# Nanobody mutations at the surface of a DUF4258 protein

A lysine on a β-strand marks the binding site on the target, a DUF4258 domain-containing protein from Methanobacterium. Phenylalanines, a loop proline and acidic helix residues share the site. All structures and binding effects described here come from computation, not measurement.

Target sequence: MSEDGDIYEILSFLKDIPENKIVFTGHVKEKIKDREIPYDLIVNSILNETPLAISKQDFSKFKVKYPFKYDKSRYDLVIIILVEPVTKTLKVITTYKENVKKRVREDGS

Starting nanobody: QVQLQESGGGLVQAGGSLRLSCAVSGITRPFFFRYWYRQAPGKQRELVAIISLSGSTNYADSAKGRFTISRDNTKNTVYLQMDNLKPEDTAVYYCNAFSGGREYWGQGTQVTVSS

At the start, binder Tyr35, Asn96, Phe98 and Glu103 surround that lysine, target Lys88. Each step mutates the working design, the best nanobody so far.

## 1. S56T, N96V and G101Y

Our model suggests that S56T, N96V and G101Y together hinder recognition of the target. Beforehand, binder Ser56 rests on target Phe59, binder Asn96 hydrogen-bonds to target Lys88, and binder Gly101 grazes target Asp16 and Pro18. The variant cannot be placed reliably, leaving the cause unclear.

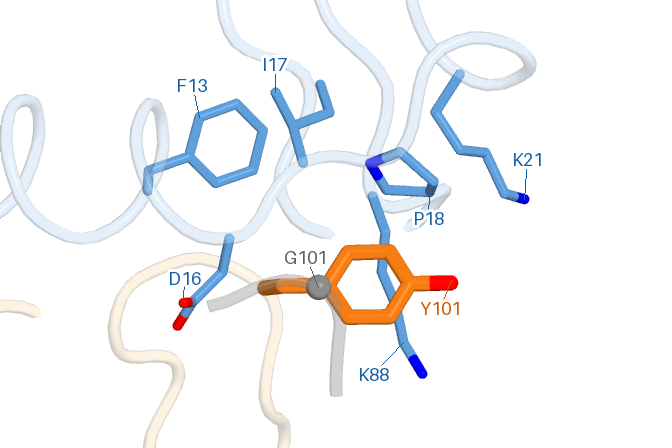
G101Y near target Asp16 and Pro18, with the old residue gray, the new one orange and target residues blue. The close-ups each come from a single predicted structure, whose polar contacts are dashed; the text counts only contacts that most of the models share.

## 2. G100S

The predicted binding outlook for G100S is likely negative. Binder Gly100, in CDR3, only brushes target Phe13 and Asp16. The loop may need glycine's flexibility, but no dependable pose supports this.

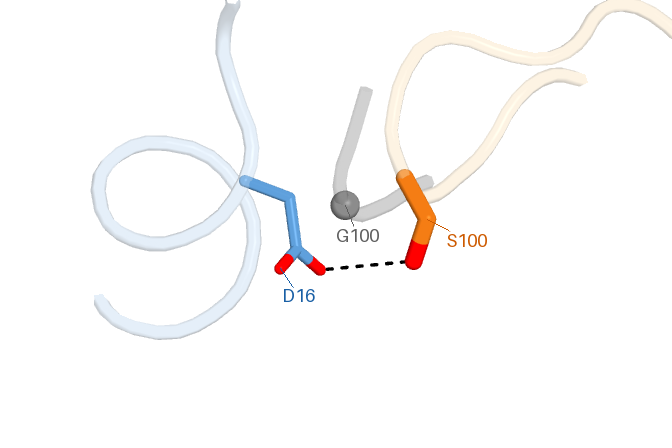
G100S beside target Asp16.

## 3. F32L, G100S and E103L

The F32L/G100S/E103L variant's modelled engagement with the target likely fades. Binder Phe32 had lain against target Asp6, Glu9 and Phe62, and leucine cannot reproduce binder Glu103's salt bridge to target Lys88. The new contacts are uncertain, and the starting nanobody remains the working design.

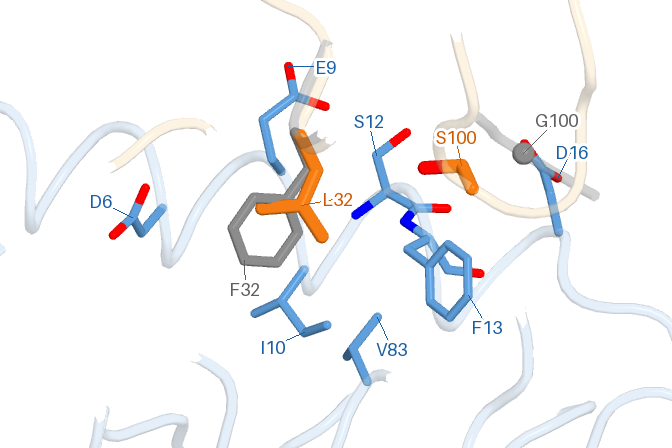
F32L and G100S, overlaid on the earlier pose, near target Glu9, Phe13 and Asp16.

## 4. F32L, L53A and F98W

Our model suggests that F32L, L53A and F98W greatly enhance recognition. In CDR3, Trp98 retains contact with target Phe13 and Lys88 and adds Val83 and Thr89, so its larger ring may fill this patch better. Binder Leu32 now meets target Phe13, while the backbone of binder Ala53 hydrogen-bonds to target Asp6. All three carry forward and share the credit.

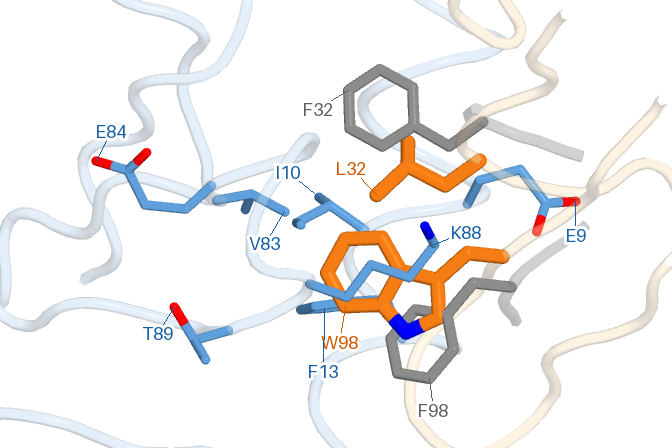
F32L and F98W among target Phe13, Val83, Lys88 and Thr89.

## 5. S52F and S54L

For S52F with S54L, the computed outlook is strongly negative. Both CDR2 serines had hydrogen-bonded to target Asp6. Nonpolar replacements may leave that carboxylate without partners, although the variant's placement is unresolved.

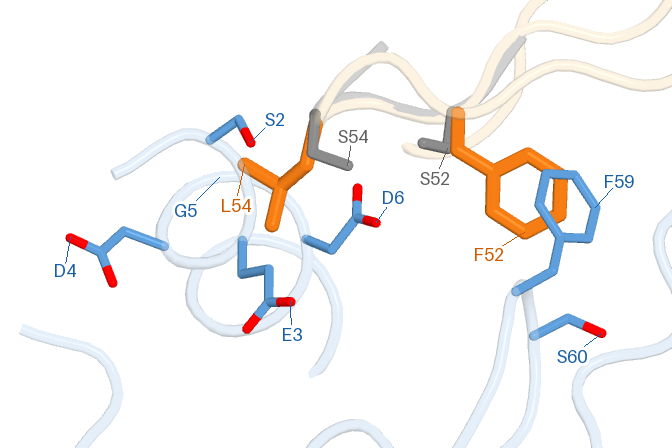
S52F and S54L, overlaid on the earlier pose, near target Asp6 and Phe59.

## 6. P30N and N58R

The P30N/N58R variant's predicted engagement likely intensifies. Binder Asn30 touches target Glu9 more lightly than proline did, and binder Arg58 lies against target Phe59, as asparagine did. Binder Ala53 gains target Gly5, but these small shifts hardly explain the improvement. Both mutations join the working design.

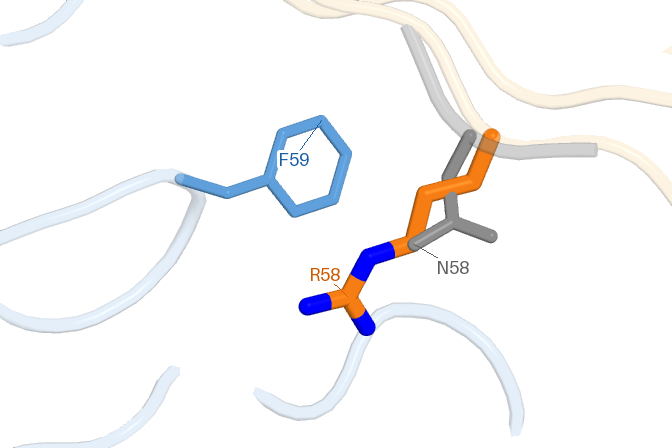
N58R beside target Phe59.

## 7. R29S and L32N

Our model suggests that R29S and L32N severely hinder recognition. In CDR1, Ser29 loses arginine's hydrogen bond to target Ser12. Binder Asn32 keeps target Glu9 but gives up Asp6 and Phe13, perhaps because an amide suits the aromatic neighbor less than leucine does.

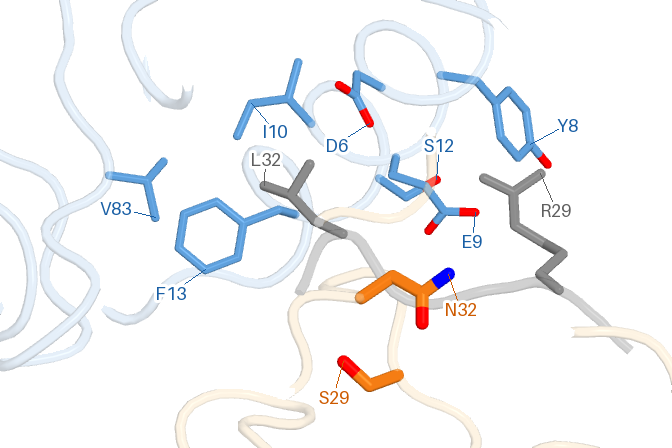
R29S and L32N near target Glu9, Ser12 and Phe13.

## 8. S54Y and G101S

The predicted outlook for S54Y with G101S is likely positive. Where serine bonded only to target Asp6, binder Tyr54 hydrogen-bonds to the target backbone at Asp6 and Ile10 and leans on target Lys56 and Phe62. Binder Ser101 adds a side-chain hydrogen bond to target Asp16 and contact with Pro18. Either gain may outweigh the hydrogen bonds lost by binder Tyr37 and Ser52, and both mutations are kept.

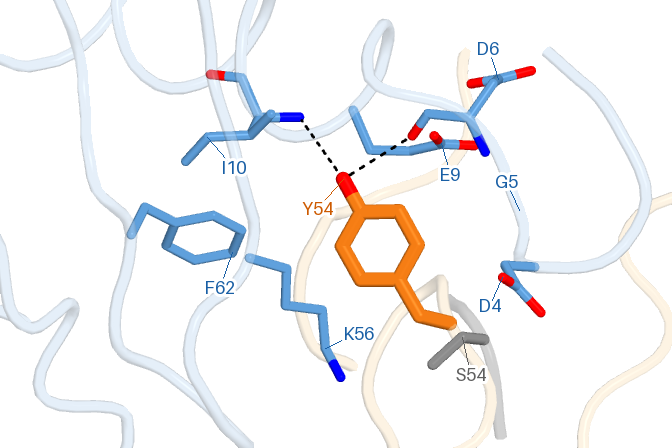
S54Y among target Asp6, Ile10, Lys56 and Phe62.

## 9. F33Y, Y35R and S56D

With F33Y, Y35R and S56D, modelled engagement likely fades sharply. Binder Tyr33 gains a hydrogen bond to target Ser60 but leaves Phe59. Binder Arg35 still bonds to the backbone of target Pro85, yet loses tyrosine's packing against Pro85 and Lys88. A salt bridge from binder Asp56 to target Lys56 apparently cannot compensate.

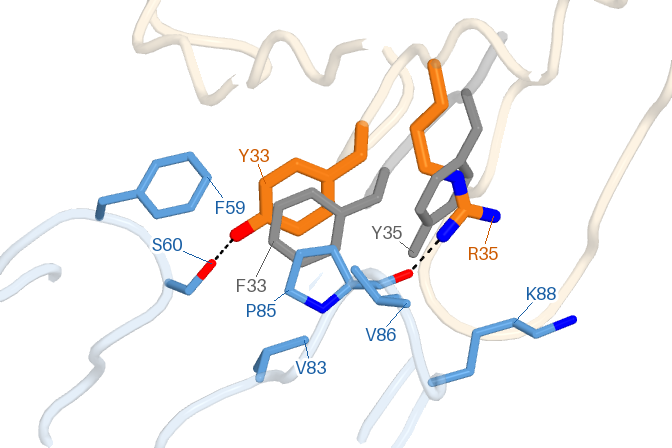
F33Y and Y35R near target Phe59, Ser60, Pro85 and Lys88.

## 10. R58S and S99Y

Our model suggests that R58S and S99Y greatly hinder recognition. Binder Ser58 still meets target Phe59. Binder Tyr99 keeps serine's hydrogen bond to target Asp16 and adds bonds to Ser12, but binder Ser101 loses both of its bonds to target Asp16. The bulky ring may unsettle CDR3.

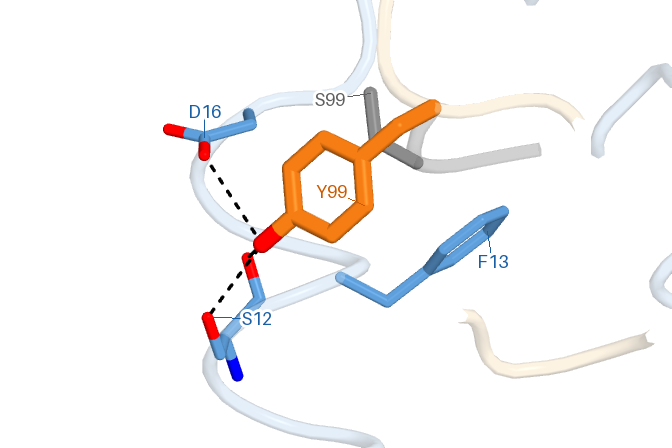
S99Y beside target Ser12, Phe13 and Asp16.

## 11. F33V, R58K and S101T

The computed outlook for F33V, R58K and S101T is strongly negative. Valine is probably too short to span target Phe59, Ser60, Val83 and Pro85 as binder Phe33 does. However, no reliable pose emerges, and the two conservative changes, beside target Phe59 and Asp16, may also contribute.

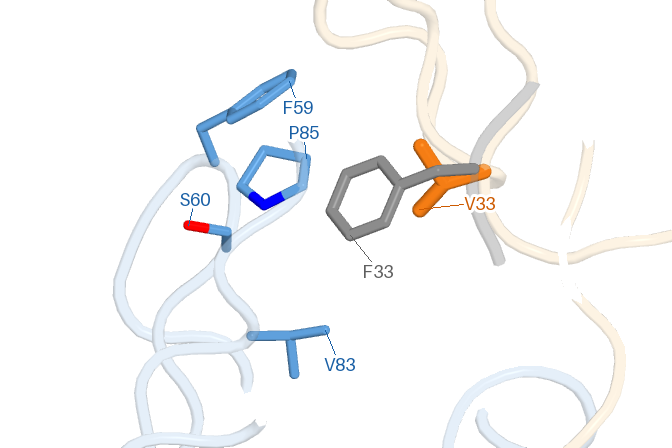
F33V, overlaid on the earlier pose, near target Phe59, Val83 and Pro85.

## 12. S99G

The S99G variant's predicted engagement likely fades. Binder Ser99 hydrogen-bonds to target Asp16, whereas glycine only skims that residue and target Phe13. This lone mutation suggests that the hydroxyl is useful, though added loop flexibility could also matter.

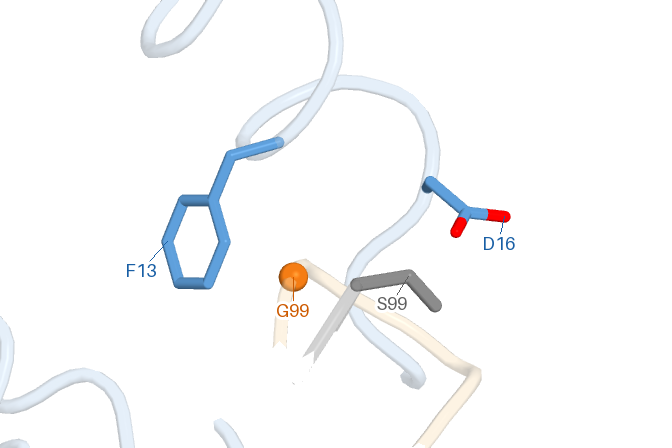
S99G beside target Phe13 and Asp16.

## 13. S56G

Our model suggests that S56G enhances recognition. Binder Gly56 largely gives up serine's contact with target Phe59, while binder Ser52 settles against that ring and framework Tyr37 regains its hydrogen bond to target Lys88. Glycine may let CDR2 sit more comfortably, and it enters the working design.

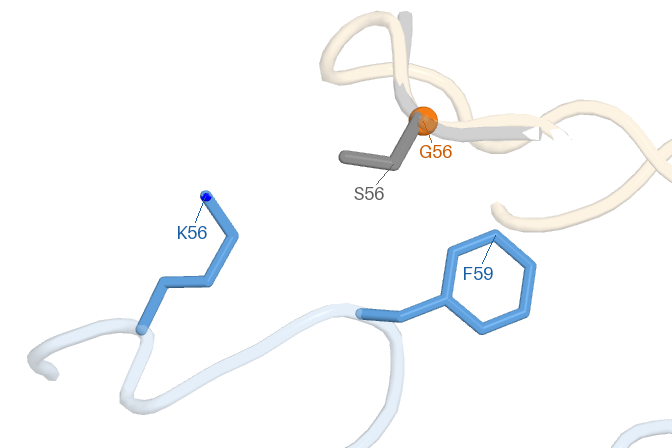
S56G near target Lys56 and Phe59.

## 14. N30S and W98E

For N30S with W98E, the predicted outlook is strongly negative. Binder Ser30 preserves the contact with target Glu9. Binder Glu98 forms a salt bridge to target Lys21 but abandons Phe13, Val83 and Thr89, suggesting that charge is a poor substitute for a broad ring here.

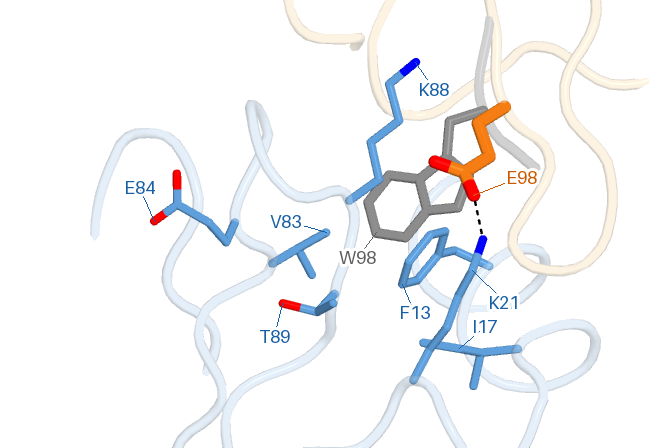
W98E among target Phe13, Lys21, Val83 and Lys88.

## 15. Y35A, G56W and R102K

The Y35A/G56W/R102K variant's computed engagement likely fades. Binder Trp56 spreads over target Lys56, Asp58 and Phe59, and binder Lys102 remains peripheral. Binder Ala35 loses tyrosine's hold on target Pro85 and Lys88, plausibly the larger effect.

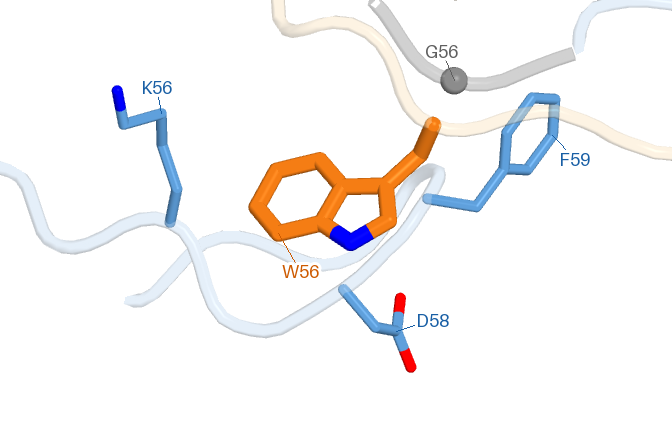
G56W beside target Lys56, Asp58 and Phe59.

## 16. I50M and W98Y

Our model suggests that I50M and W98Y severely hinder recognition. Binder Met50 retains isoleucine's contacts with target Phe59 and Pro85. Binder Tyr98 gains a hydrogen bond to the backbone of target Lys88 but no longer reaches Val83 or Thr89, again hinting that ring size matters. Binder Phe33 also loses target Pro85.

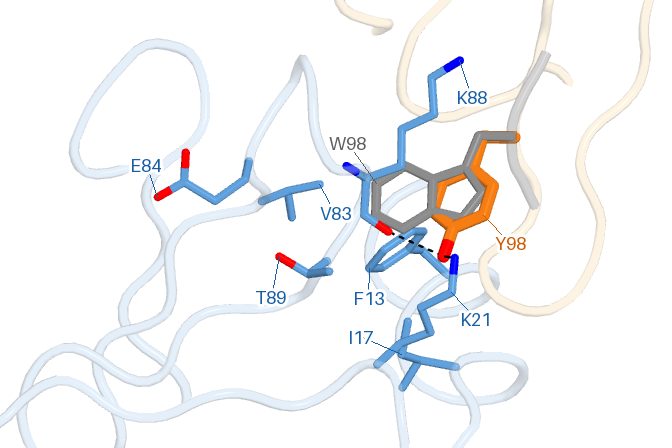
W98Y among target Phe13, Val83, Lys88 and Thr89.

## 17. N30P, Y54S and R58I

The modelled outlook for N30P, Y54S and R58I is likely negative. Binder Ser54 hydrogen-bonds to target Asp6 and Lys56 but lacks tyrosine's reach to Ile10 and Phe62. Binder Pro30 loosens contact with target Glu9, while binder Ile58 stays on target Phe59. Reduced packing may explain the decline.

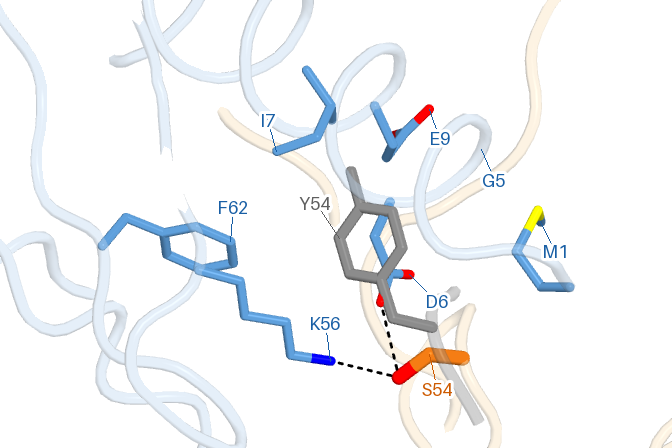
Y54S near target Asp6, Lys56 and Phe62.

## 18. E103D

The E103D variant's predicted engagement likely remains steady. The shorter acid preserves the packing and salt bridge with target Lys88, although binder Tyr37 loses its bond there. Either length seems tolerated, and the working design keeps glutamate.

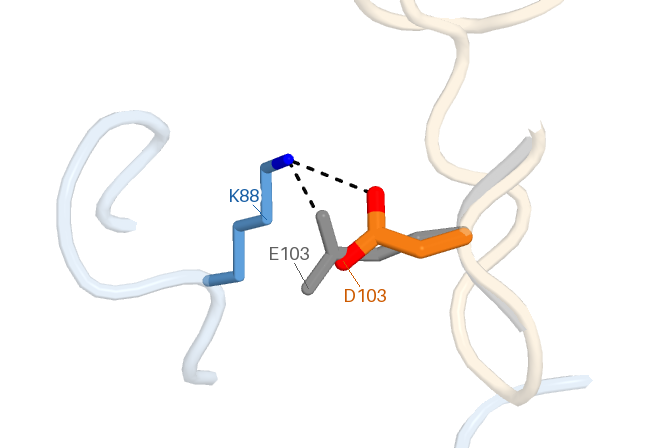
E103D beside target Lys88.

## 19. Y35E, Y54H and G56F

Our model suggests that Y35E, Y54H and G56F hinder recognition. Binder Glu35 loses the bond to the backbone of target Pro85 and takes over binder Glu103's salt bridge to target Lys88. Binder His54 bonds to target Asp6 but misses Ile10 and Phe62. New packing by binder Phe56 against target Lys56 and Phe59 seems insufficient to offset these losses.

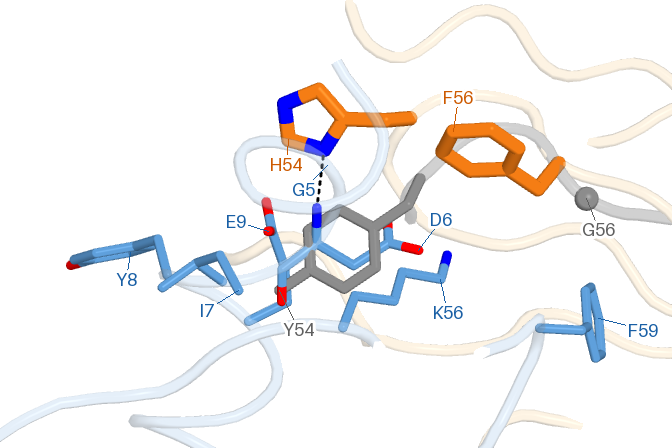
Y54H and G56F near target Asp6, Lys56 and Phe59.

## What the predictions favor

The best design comes from step 13 and is predicted to bind far better than the start, with a confidently modelled interface. It carries P30N, F32L, L53A, S54Y, S56G, N58R, F98W and G101S.

Final nanobody: QVQLQESGGGLVQAGGSLRLSCAVSGITRNFLFRYWYRQAPGKQRELVAIISAYGGTRYADSAKGRFTISRDNTKNTVYLQMDNLKPEDTAVYYCNAWSGSREYWGQGTQVTVSS

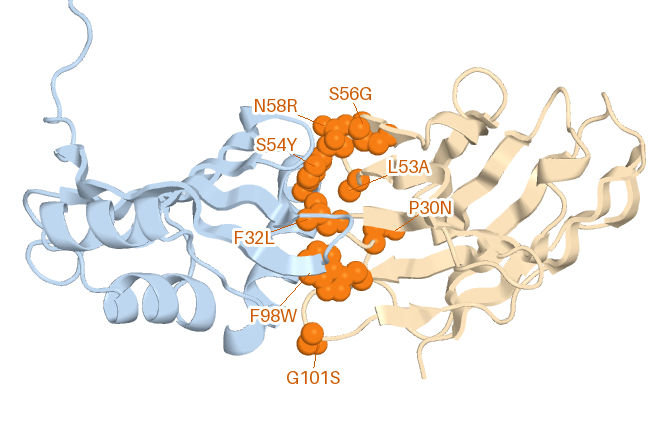
The final complex, with the target pale blue, the binder pale orange and side chains that differ from the start as orange spheres.

The predictions favor a hydrophobic center, with binder Trp98 and Leu32 against target Phe13 and Val83, and binder Phe33 and Tyr35 around target Pro85. In CDR2, they favor Tyr54, which combines packing with hydrogen bonds to the target backbone, and glycine at position 56. Polar partners complete the interface: small hydroxyl side chains at binder positions 99 and 101 for target Asp16, and binder Tyr37, Asn96 and an acid at 103 for target Lys88.

They disfavor smaller or charged residues at binder positions 35 and 98, a polar residue at 32, nonpolar bulk at 52 and 54 together, and replacement of Phe33, Ser99 or Gly100. Most of these preferences are inferred from combined mutations. Repeatedly, a new hydrogen bond or salt bridge fails to rescue a variant that gives up aromatic packing.